# Fitting a nanobody to ribosome-binding factor A

A protein surface rich in charged side chains is comfortable in water, and a binder must repay every polar group it buries with a well-placed partner. That is the problem posed by this site on ribosome-binding factor A from an FCB group bacterium, where helices and a short loop mix acidic and basic residues with nonpolar ones.

Target sequence: MNPRRTQQIANRIQMLVSEILQREISDPRLNTLVVNRVELARDGSFARVYVSSYQTDIDADDVQKVLKKASGFIRKNLAGKLDMRIVPALRFQWDNSVKEGEEILSAIRKLNAEES

Starting nanobody: QVQLVESGGGSVQAGGSLRLSCVASGDTDSLYIMGWFRQAPGKEREGVAALLPDSGTTYYADSVKGRFTVSLDNAKNTVYLQMNSLKPEDTALYYCAAQGDPSRHVLRPEEYAYWGQGTQVTVSA

Backbone model:
Amino acid sequence: MNPRRTQQIANRIQMLVSEILQREISDPRLNTLVVNRVELARDGSFARVYVSSYQTDIDADDVQKVLKKASGFIRKNLAGKLDMRIVPALRFQWDNSVKEGEEILSAIRKLNAEES
Amino acid sequence: QVQLVESGGGSVQAGGSLRLSCVASGDTDSLYIMGWFRQAPGKEREGVAALLPDSGTTYYADSVKGRFTVSLDNAKNTVYLQMNSLKPEDTALYYCAAQGDPSRHVLRPEEYAYWGQGTQVTVSA
């Protein structure tokens, strides 16, 4: 599969998985997640779905455990909306990039406060 | 597979209370949600309350909010429905239900795969 089509499908999966999480699931640990990006395997066999949350008390390990339990349901809903012969298996991964940026800013603030 | 057995139904006067129990057995670790439903004669089965076992998150039909409480005892794999301030309109056959997948509409009966036999609640004026 060429890179342009791979990226188009990945972008569509991102949109559809976001919709499924927000509209098809009532669990607040899942329906408040943000899908940041999707990486589709070149053969279309699986998609890595990067997720995060702005909720301060969310346990990333708990959410990943719950996502693993729900992945079959999410894939089934995706299959009804994605016009591919083979629907990729979904592999969810917590995206630490937003939290890492906040930790860097917090450390800078602590260093500045100590100098005062 | 999961088996569900309800108990605790009975007859009570309006304003009274009852506590329903639902014991789950089998592959209970696979369950995502558990719920209580009811069906009065000549009416469709309707959702009453639901609970997510791992988080304790609860959901209630508007008609029972403030009067009914759903809870879980993980050690006994038992879900309870505490029904207070009962009204004649609450008379129905009450069912416990469970599902292994997340659901959009946790109070809709078609979202649930496993069902108990039901326990009768009768509230007289």

Numbering runs sequentially along each chain and follows no antibody scheme. Every structure and outcome here is a computed picture of the interface, and none comes from an experiment. All mutations are in the binder, and each mutant is built on, and compared with, the best design so far.

## 1. Tyr32→Lys

Tyr32→Lys, in CDR1, is predicted to weaken binding. An aromatic ring gives way to a flexible, positively charged chain, but neither the start nor the mutant can be placed reliably on the target, so contacts cannot explain the result. Tyr32 stays.

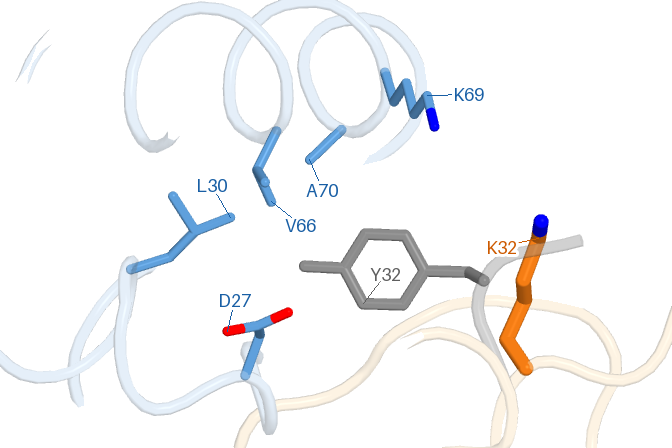
Tyr32→Lys, with the old side chain gray, the new one orange, and target residues including Asp27, Val66 and Lys69 blue. Throughout, dashed lines are the polar contacts of just the one model drawn; the text follows the consensus of the predictions, so the two can differ.

## 2. Leu52→Ile

Leu52→Ile, in CDR2, is computed to be unfavorable. The side chain remains nonpolar while its branch moves closer to the backbone. The binding geometry is still too uncertain to suggest a cause, and the mutation is dropped.

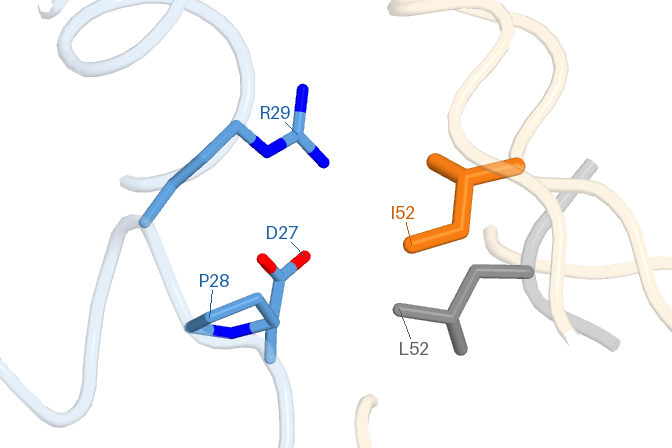
Leu52→Ile beside target Asp27, Pro28 and Arg29.

## 3. Leu52→Tyr

With Leu52→Tyr, predicted binding is much stronger. The nanobody now takes a defined position, with the new ring against target Asp27 and a hydrogen bond to that residue's backbone. Tyrosine probably suits this exposed loop because it combines a flat surface with a polar tip, which leucine and isoleucine lack. This becomes the best design so far.

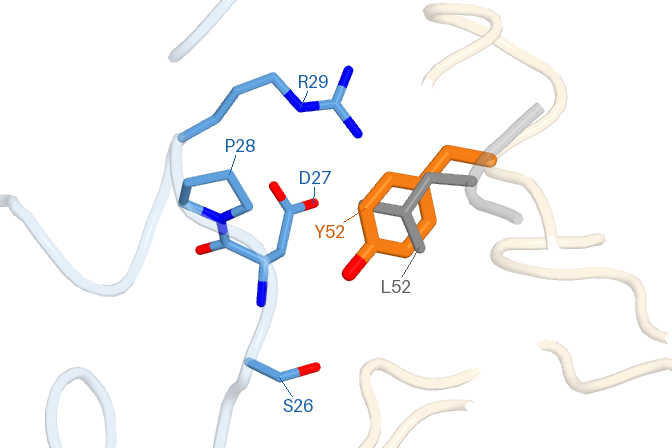
Leu52→Tyr beside target Ser26, Asp27, Pro28 and Arg29.

## 4. Asp101→Glu

Asp101→Glu, in CDR3, leaves predicted affinity about the same. Both acids lie against target Phe73, and the longer glutamate also forms a salt bridge with target Lys76. An exposed ion pair may gain little over leaving both charges in water. Asp101 is retained.

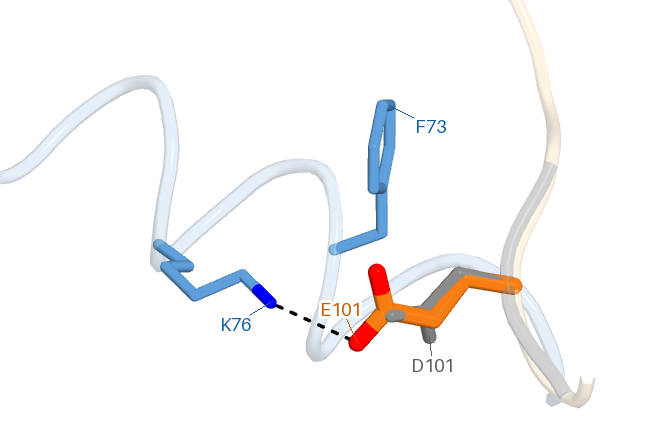
Asp101→Glu with target Phe73 and Lys76.

## 5. Thr57→Tyr + Asp101→Glu

Predicted affinity is lower for Thr57→Tyr + Asp101→Glu. In CDR2, Tyr57 reaches target Pro28 where threonine had no lasting contact, and Glu101 again pairs with target Lys76. Binder Asp54 switches its salt bridge from target Arg29 to Lys69, which also gains a hydrogen bond from the backbone of binder Asp29.

Since Glu101 alone is neutral, the tyrosine may be shifting the interface unhelpfully in this setting. The pair is not adopted.

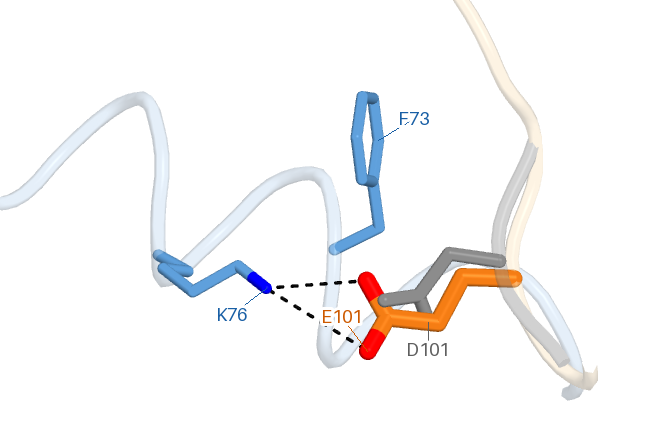
The Asp101→Glu mutation of this pair, with target Phe73 and Lys76.

## 6. Asp101→Glu + Arg104→Lys

Asp101→Glu + Arg104→Lys is predicted to strengthen binding. Glu101 bridges to target Lys76, while Lys104, also in CDR3, stays against target Glu24 but gives up arginine's salt bridge to it. Binder Tyr52 gains a hydrogen bond to target Ser26.

Comparison with mutant 4 points to the lysine, at least alongside Glu101. Its smaller end group may let the nanobody settle better on the target loop. Both mutations are carried forward.

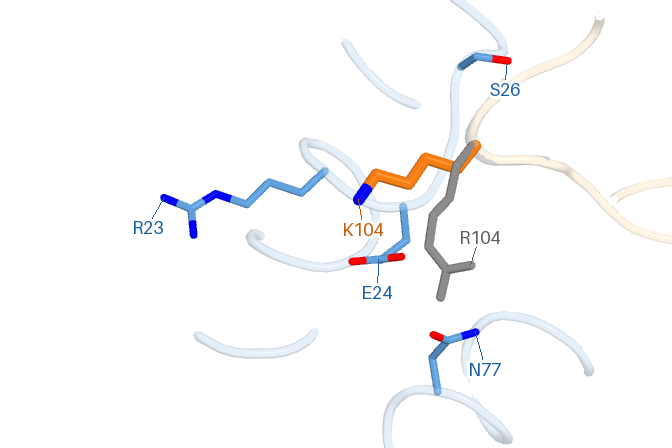
Arg104→Lys among target Arg23, Glu24, Ser26 and Asn77.

## 7. Pro102→Ala + Ser103→Tyr

Pro102→Ala + Ser103→Tyr is computed to be highly unfavorable. Beforehand, Pro102 of CDR3 nestles among target Ile25, Ala70 and Phe73, and Ser103 hydrogen-bonds through its backbone to target Ser26. The mutant has no dependable placement at all.

Alanine may leave the nonpolar patch underfilled and loosen the loop, or tyrosine may be too bulky; the effects cannot be separated. Both are discarded.

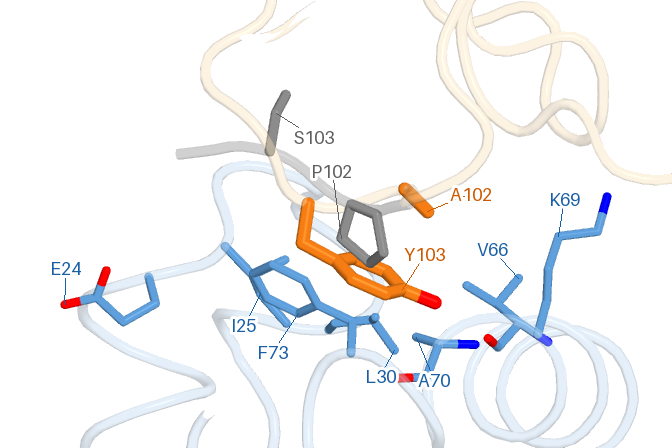
Pro102→Ala + Ser103→Tyr laid onto the earlier design's pose, near target Glu24, Ile25, Ala70 and Phe73.

## 8. Tyr52→Val + Tyr59→Trp

For Tyr52→Val + Tyr59→Trp, predicted binding is far weaker. Valine only grazes target Asp27 and Val66, and loses tyrosine's hydrogen bonds. Trp59 in CDR2 leans on target Asp27, which Tyr59 merely brushed.

Elsewhere, binder Tyr32 loses its packing against target Asp27 and Lys69, binder Asp54 turns from target Arg29 to Lys69, and the backbone of binder Ser55 bonds to that arginine. Losing Tyr52 plausibly drives this rearrangement, though Trp59 may contribute. Neither mutation is kept.

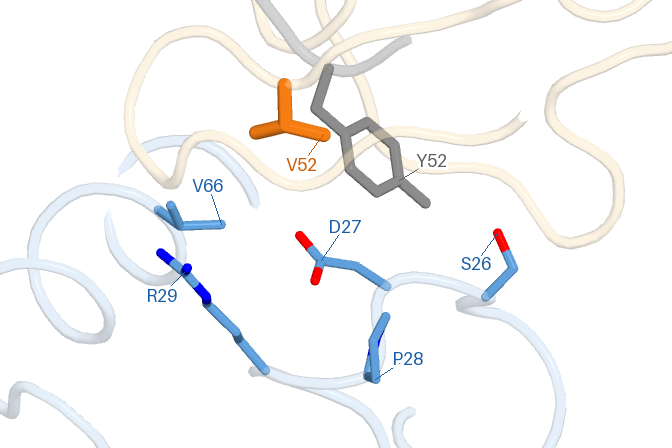
Tyr52→Val with target Ser26, Asp27, Arg29 and Val66.

## 9. Gly56→Arg + Thr57→Tyr

Gly56→Arg + Thr57→Tyr gives higher predicted affinity. Tyr57 lies across target Pro28 and Arg29, both good partners for an aromatic face, where threonine made no stable contact. Position 56 has no persistent partner as either glycine or arginine.

Tyr57 also appears in the unfavorable mutant 5, where it reaches only the proline, so its value seems to depend on context. Arg56 might help by restricting the backbone, but neither mutation is isolated. Both join the best design so far.

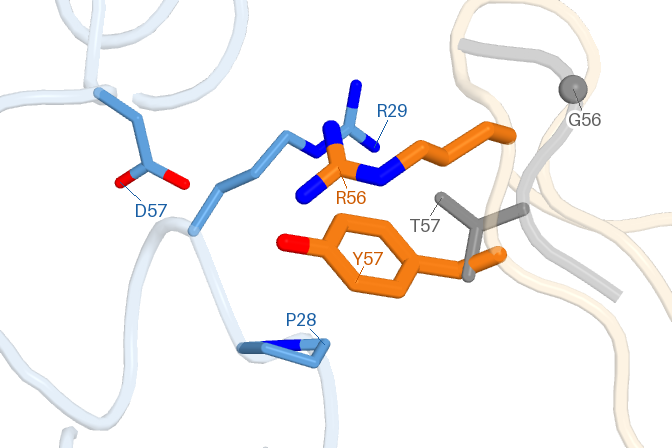
Gly56→Arg + Thr57→Tyr with the target's Pro28, Arg29 and Asp57.

## 10. Tyr52→Phe + Lys104→Arg

Tyr52→Phe + Lys104→Arg is far inferior by the score. Phenylalanine still covers target Asp27 but, lacking a hydroxyl, loses the hydrogen bonds to that residue and Ser26. Arg104 recovers the salt bridge with target Glu24 but lacks the backbone hydrogen bond that Lys104 now makes there. The ion pair apparently cannot offset these losses, and the mutant is set aside.

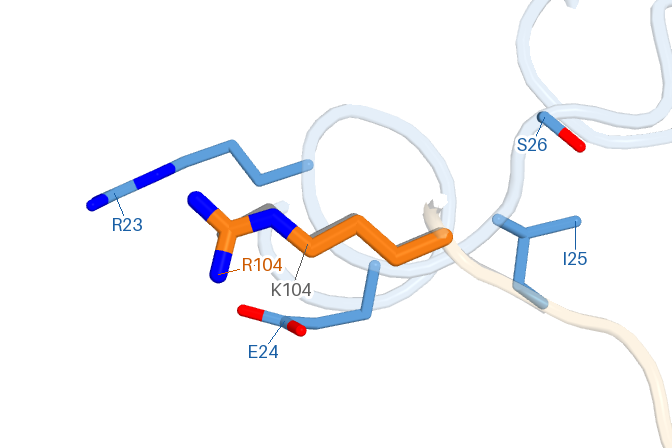
Lys104→Arg beside target Arg23, Glu24, Ile25 and Ser26.

## 11. Pro53→Val + Ser103→Ile

Pro53→Val + Ser103→Ile makes essentially no difference to predicted binding. Ile103 keeps serine's hydrogen bonds to target Ser26, which use the binder's main chain. In CDR2, where Pro53 had no regular contact, the backbones of Val53 and Asp54 bond to target Arg29, and binder Tyr52 closes against target Ser26. Binder Lys104 loses its backbone bond to target Glu24, so gains and losses may cancel. Neither mutation is adopted.

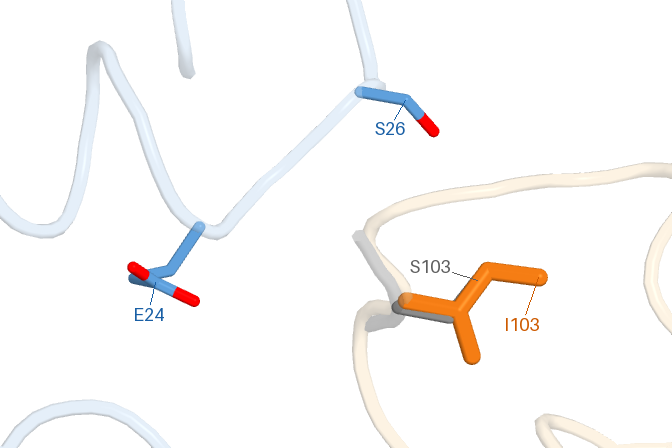
Ser103→Ile with target Glu24 and Ser26.

## 12. Gly100→Leu + Ser103→Ile

With Gly100→Leu + Ser103→Ile, predicted affinity is about unchanged. Gly100 in CDR3 only skims target Lys69, and leucine finds no stable partner. Ile103 again preserves the bonds to target Ser26, while the backbone link from binder Lys104 to target Glu24 disappears. Position 103 seems not to need serine's hydroxyl, but the best design so far stands.

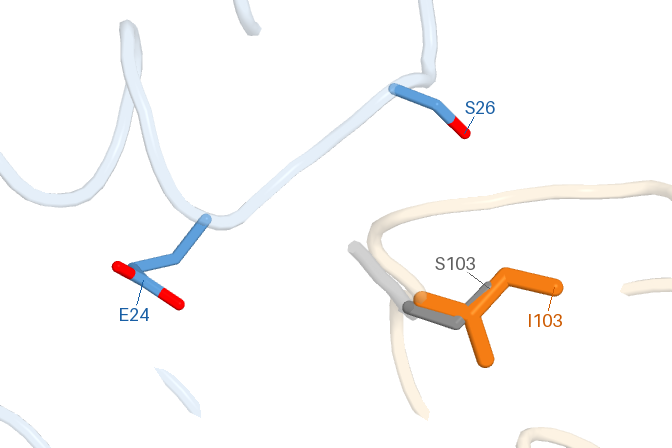
The Ser103→Ile mutation of this pair, beside target Glu24 and Ser26.

## 13. Tyr52→Phe + Tyr57→Phe

Tyr52→Phe + Tyr57→Phe is predicted to weaken binding. Phe57 keeps the contacts with target Pro28 and Arg29. Phe52 remains against target Asp27 but cannot hydrogen-bond to the loop, and binder Lys104 loses its backbone bond to target Glu24. The hydroxyl at position 52 looks like the costlier loss, since it is the one with target partners. Both tyrosines stay.

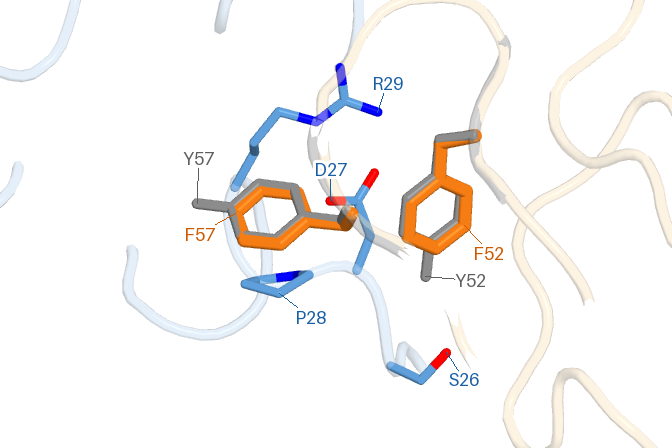
Tyr52→Phe + Tyr57→Phe along target Ser26, Asp27, Pro28 and Arg29.

## 14. Tyr52→Leu + Lys104→Arg

Tyr52→Leu + Lys104→Arg, which restores the starting residues at these positions, has much lower predicted affinity. Leucine touches target Asp27 without tyrosine's hydrogen bonds, and Arg104 again trades the backbone bond to target Glu24 for a salt bridge. A new hydrogen bond from binder Tyr59 to the backbone of target Ser26 apparently fails to compensate. The pattern echoes mutant 10, and the pair is rejected.

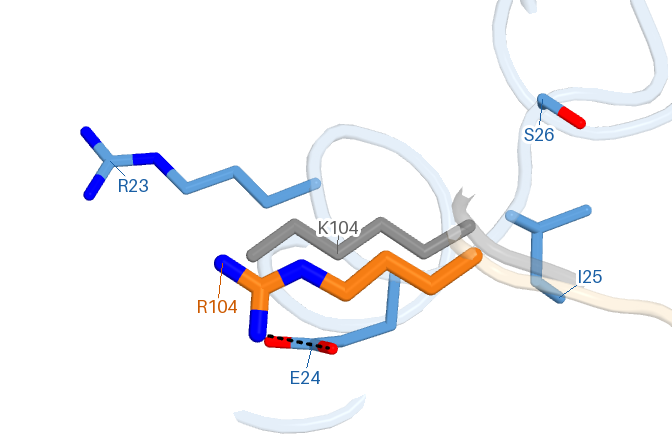
The Lys104→Arg mutation of this pair, with target Arg23 through Ser26.

## 15. Glu101→Pro

Glu101→Pro is computed to be strongly unfavorable. Proline still meets target Phe73 but cannot pair with Lys76. Binder Tyr59 and Pro102 gain contacts with target Ser26, yet binder Asp29 and Tyr52 lose hydrogen bonds to target Lys69 and Asp27, respectively, and binder Tyr57 leaves target Arg29.

Aspartate also lacks the salt bridge and matches glutamate in mutant 4, so the likelier cause is that proline's constrained backbone reshapes CDR3 and shifts the whole interface. Glu101 remains.

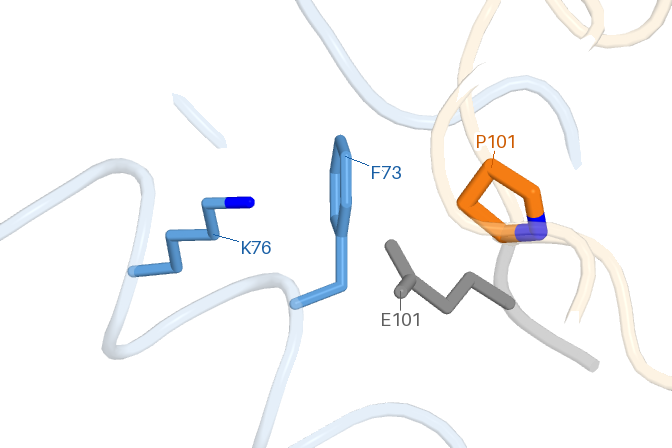
Glu101→Pro with target Phe73 and Lys76.

## 16. Pro53→Val

Pro53→Val alone is about level by the score. As in mutant 11, the backbones of binder Val53 and Asp54 gain hydrogen bonds to target Arg29, and binder Tyr52 rests against target Ser26. These added contacts do not explain the flat result, though losing proline's rigidity might offset them. Pro53 is kept.

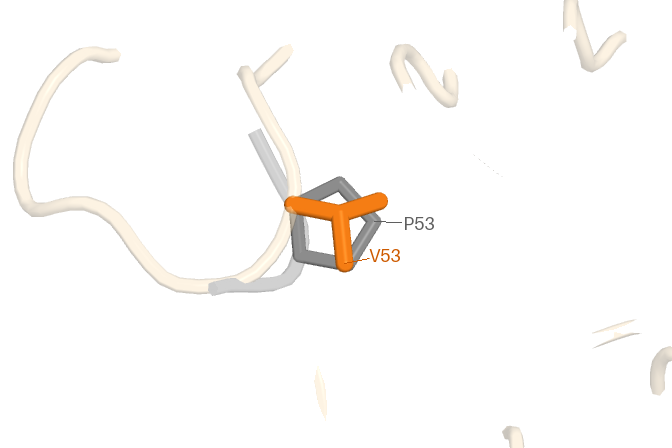
Pro53→Val, with no target residue near enough to be drawn.

## 17. Tyr57→Ser + Gly100→Asp

Tyr57→Ser + Gly100→Asp is predicted to weaken binding greatly. The short serine loses the ring's contacts with target Pro28 and Arg29. Asp100 finds no lasting partner, even though glycine lay near target Lys69, and binder Lys104 loses its backbone bond to target Glu24. Lost aromatic packing, an unpaired charge, or both could be responsible. Neither mutation is retained.

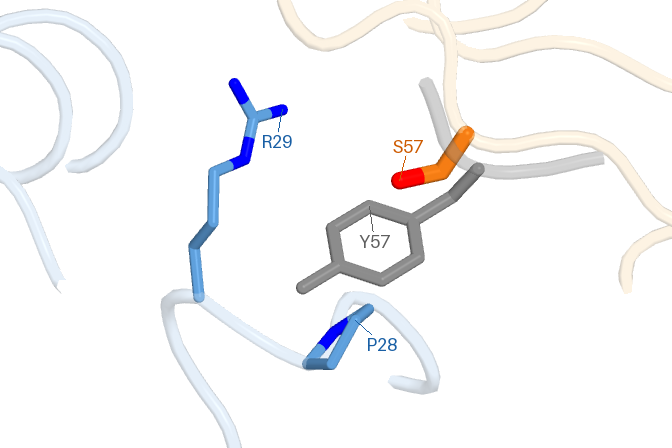
Tyr57→Ser beside target Pro28 and Arg29.

## The resulting design

The best design overall is mutant 9, which carries Leu52→Tyr + Gly56→Arg + Thr57→Tyr + Asp101→Glu + Arg104→Lys. Its predicted binding is far stronger than that of the start, and its interface is modelled with moderate confidence.

Final sequence: QVQLVESGGGSVQAGGSLRLSCVASGDTDSLYIMGWFRQAPGKEREGVAALYPDSRYTYYADSVKGRFTVSLDNAKNTVYLQMNSLKPEDTALYYCAAQGEPSKHVLRPEEYAYWGQGTQVTVSA

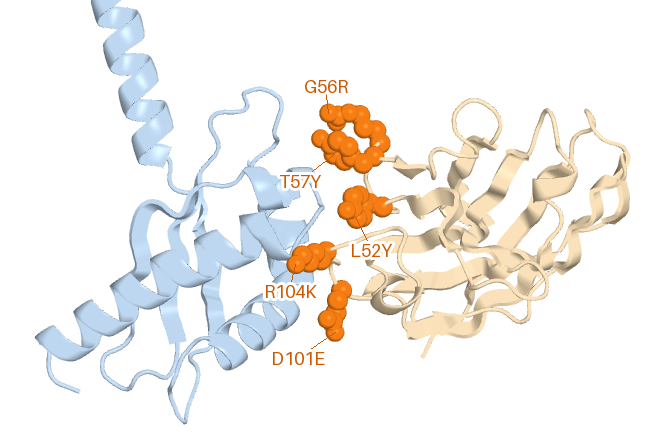
The final complex, with the target pale blue, the binder pale orange, and side chains that differ from the start as orange spheres.

## What this target wants from a binder

The predictions most clearly favor tyrosine at binder position 52, where a ring and hydroxyl together engage target Ser26 and Asp27. Around it, they favor keeping binder Tyr32 against target Asp27, Val66 and Lys69, and binder Asp54 paired with target Arg29. An aromatic residue at binder position 57 covers target Pro28 and Arg29, and is favored in the company of binder Arg56 and Lys104.

In CDR3, the preferred arrangement has an acid at 101 beside target Phe73 and Lys76, proline at 102 on the nonpolar patch of target Ile25, Ala70 and Phe73, and lysine over arginine at 104. Binder positions 103 and 104 use their backbones to bond with target Ser26 and Glu24, and 103 accepts serine or isoleucine.

The predictions argue against proline at 101, against lysine at 32, and against combinations that remove the Tyr52 hydroxyl, the ring at 57 or the proline at 102. Although the site is highly charged, an added salt bridge is no assurance of higher predicted affinity; the favored designs combine close ring packing with hydrogen bonds to the target's backbone.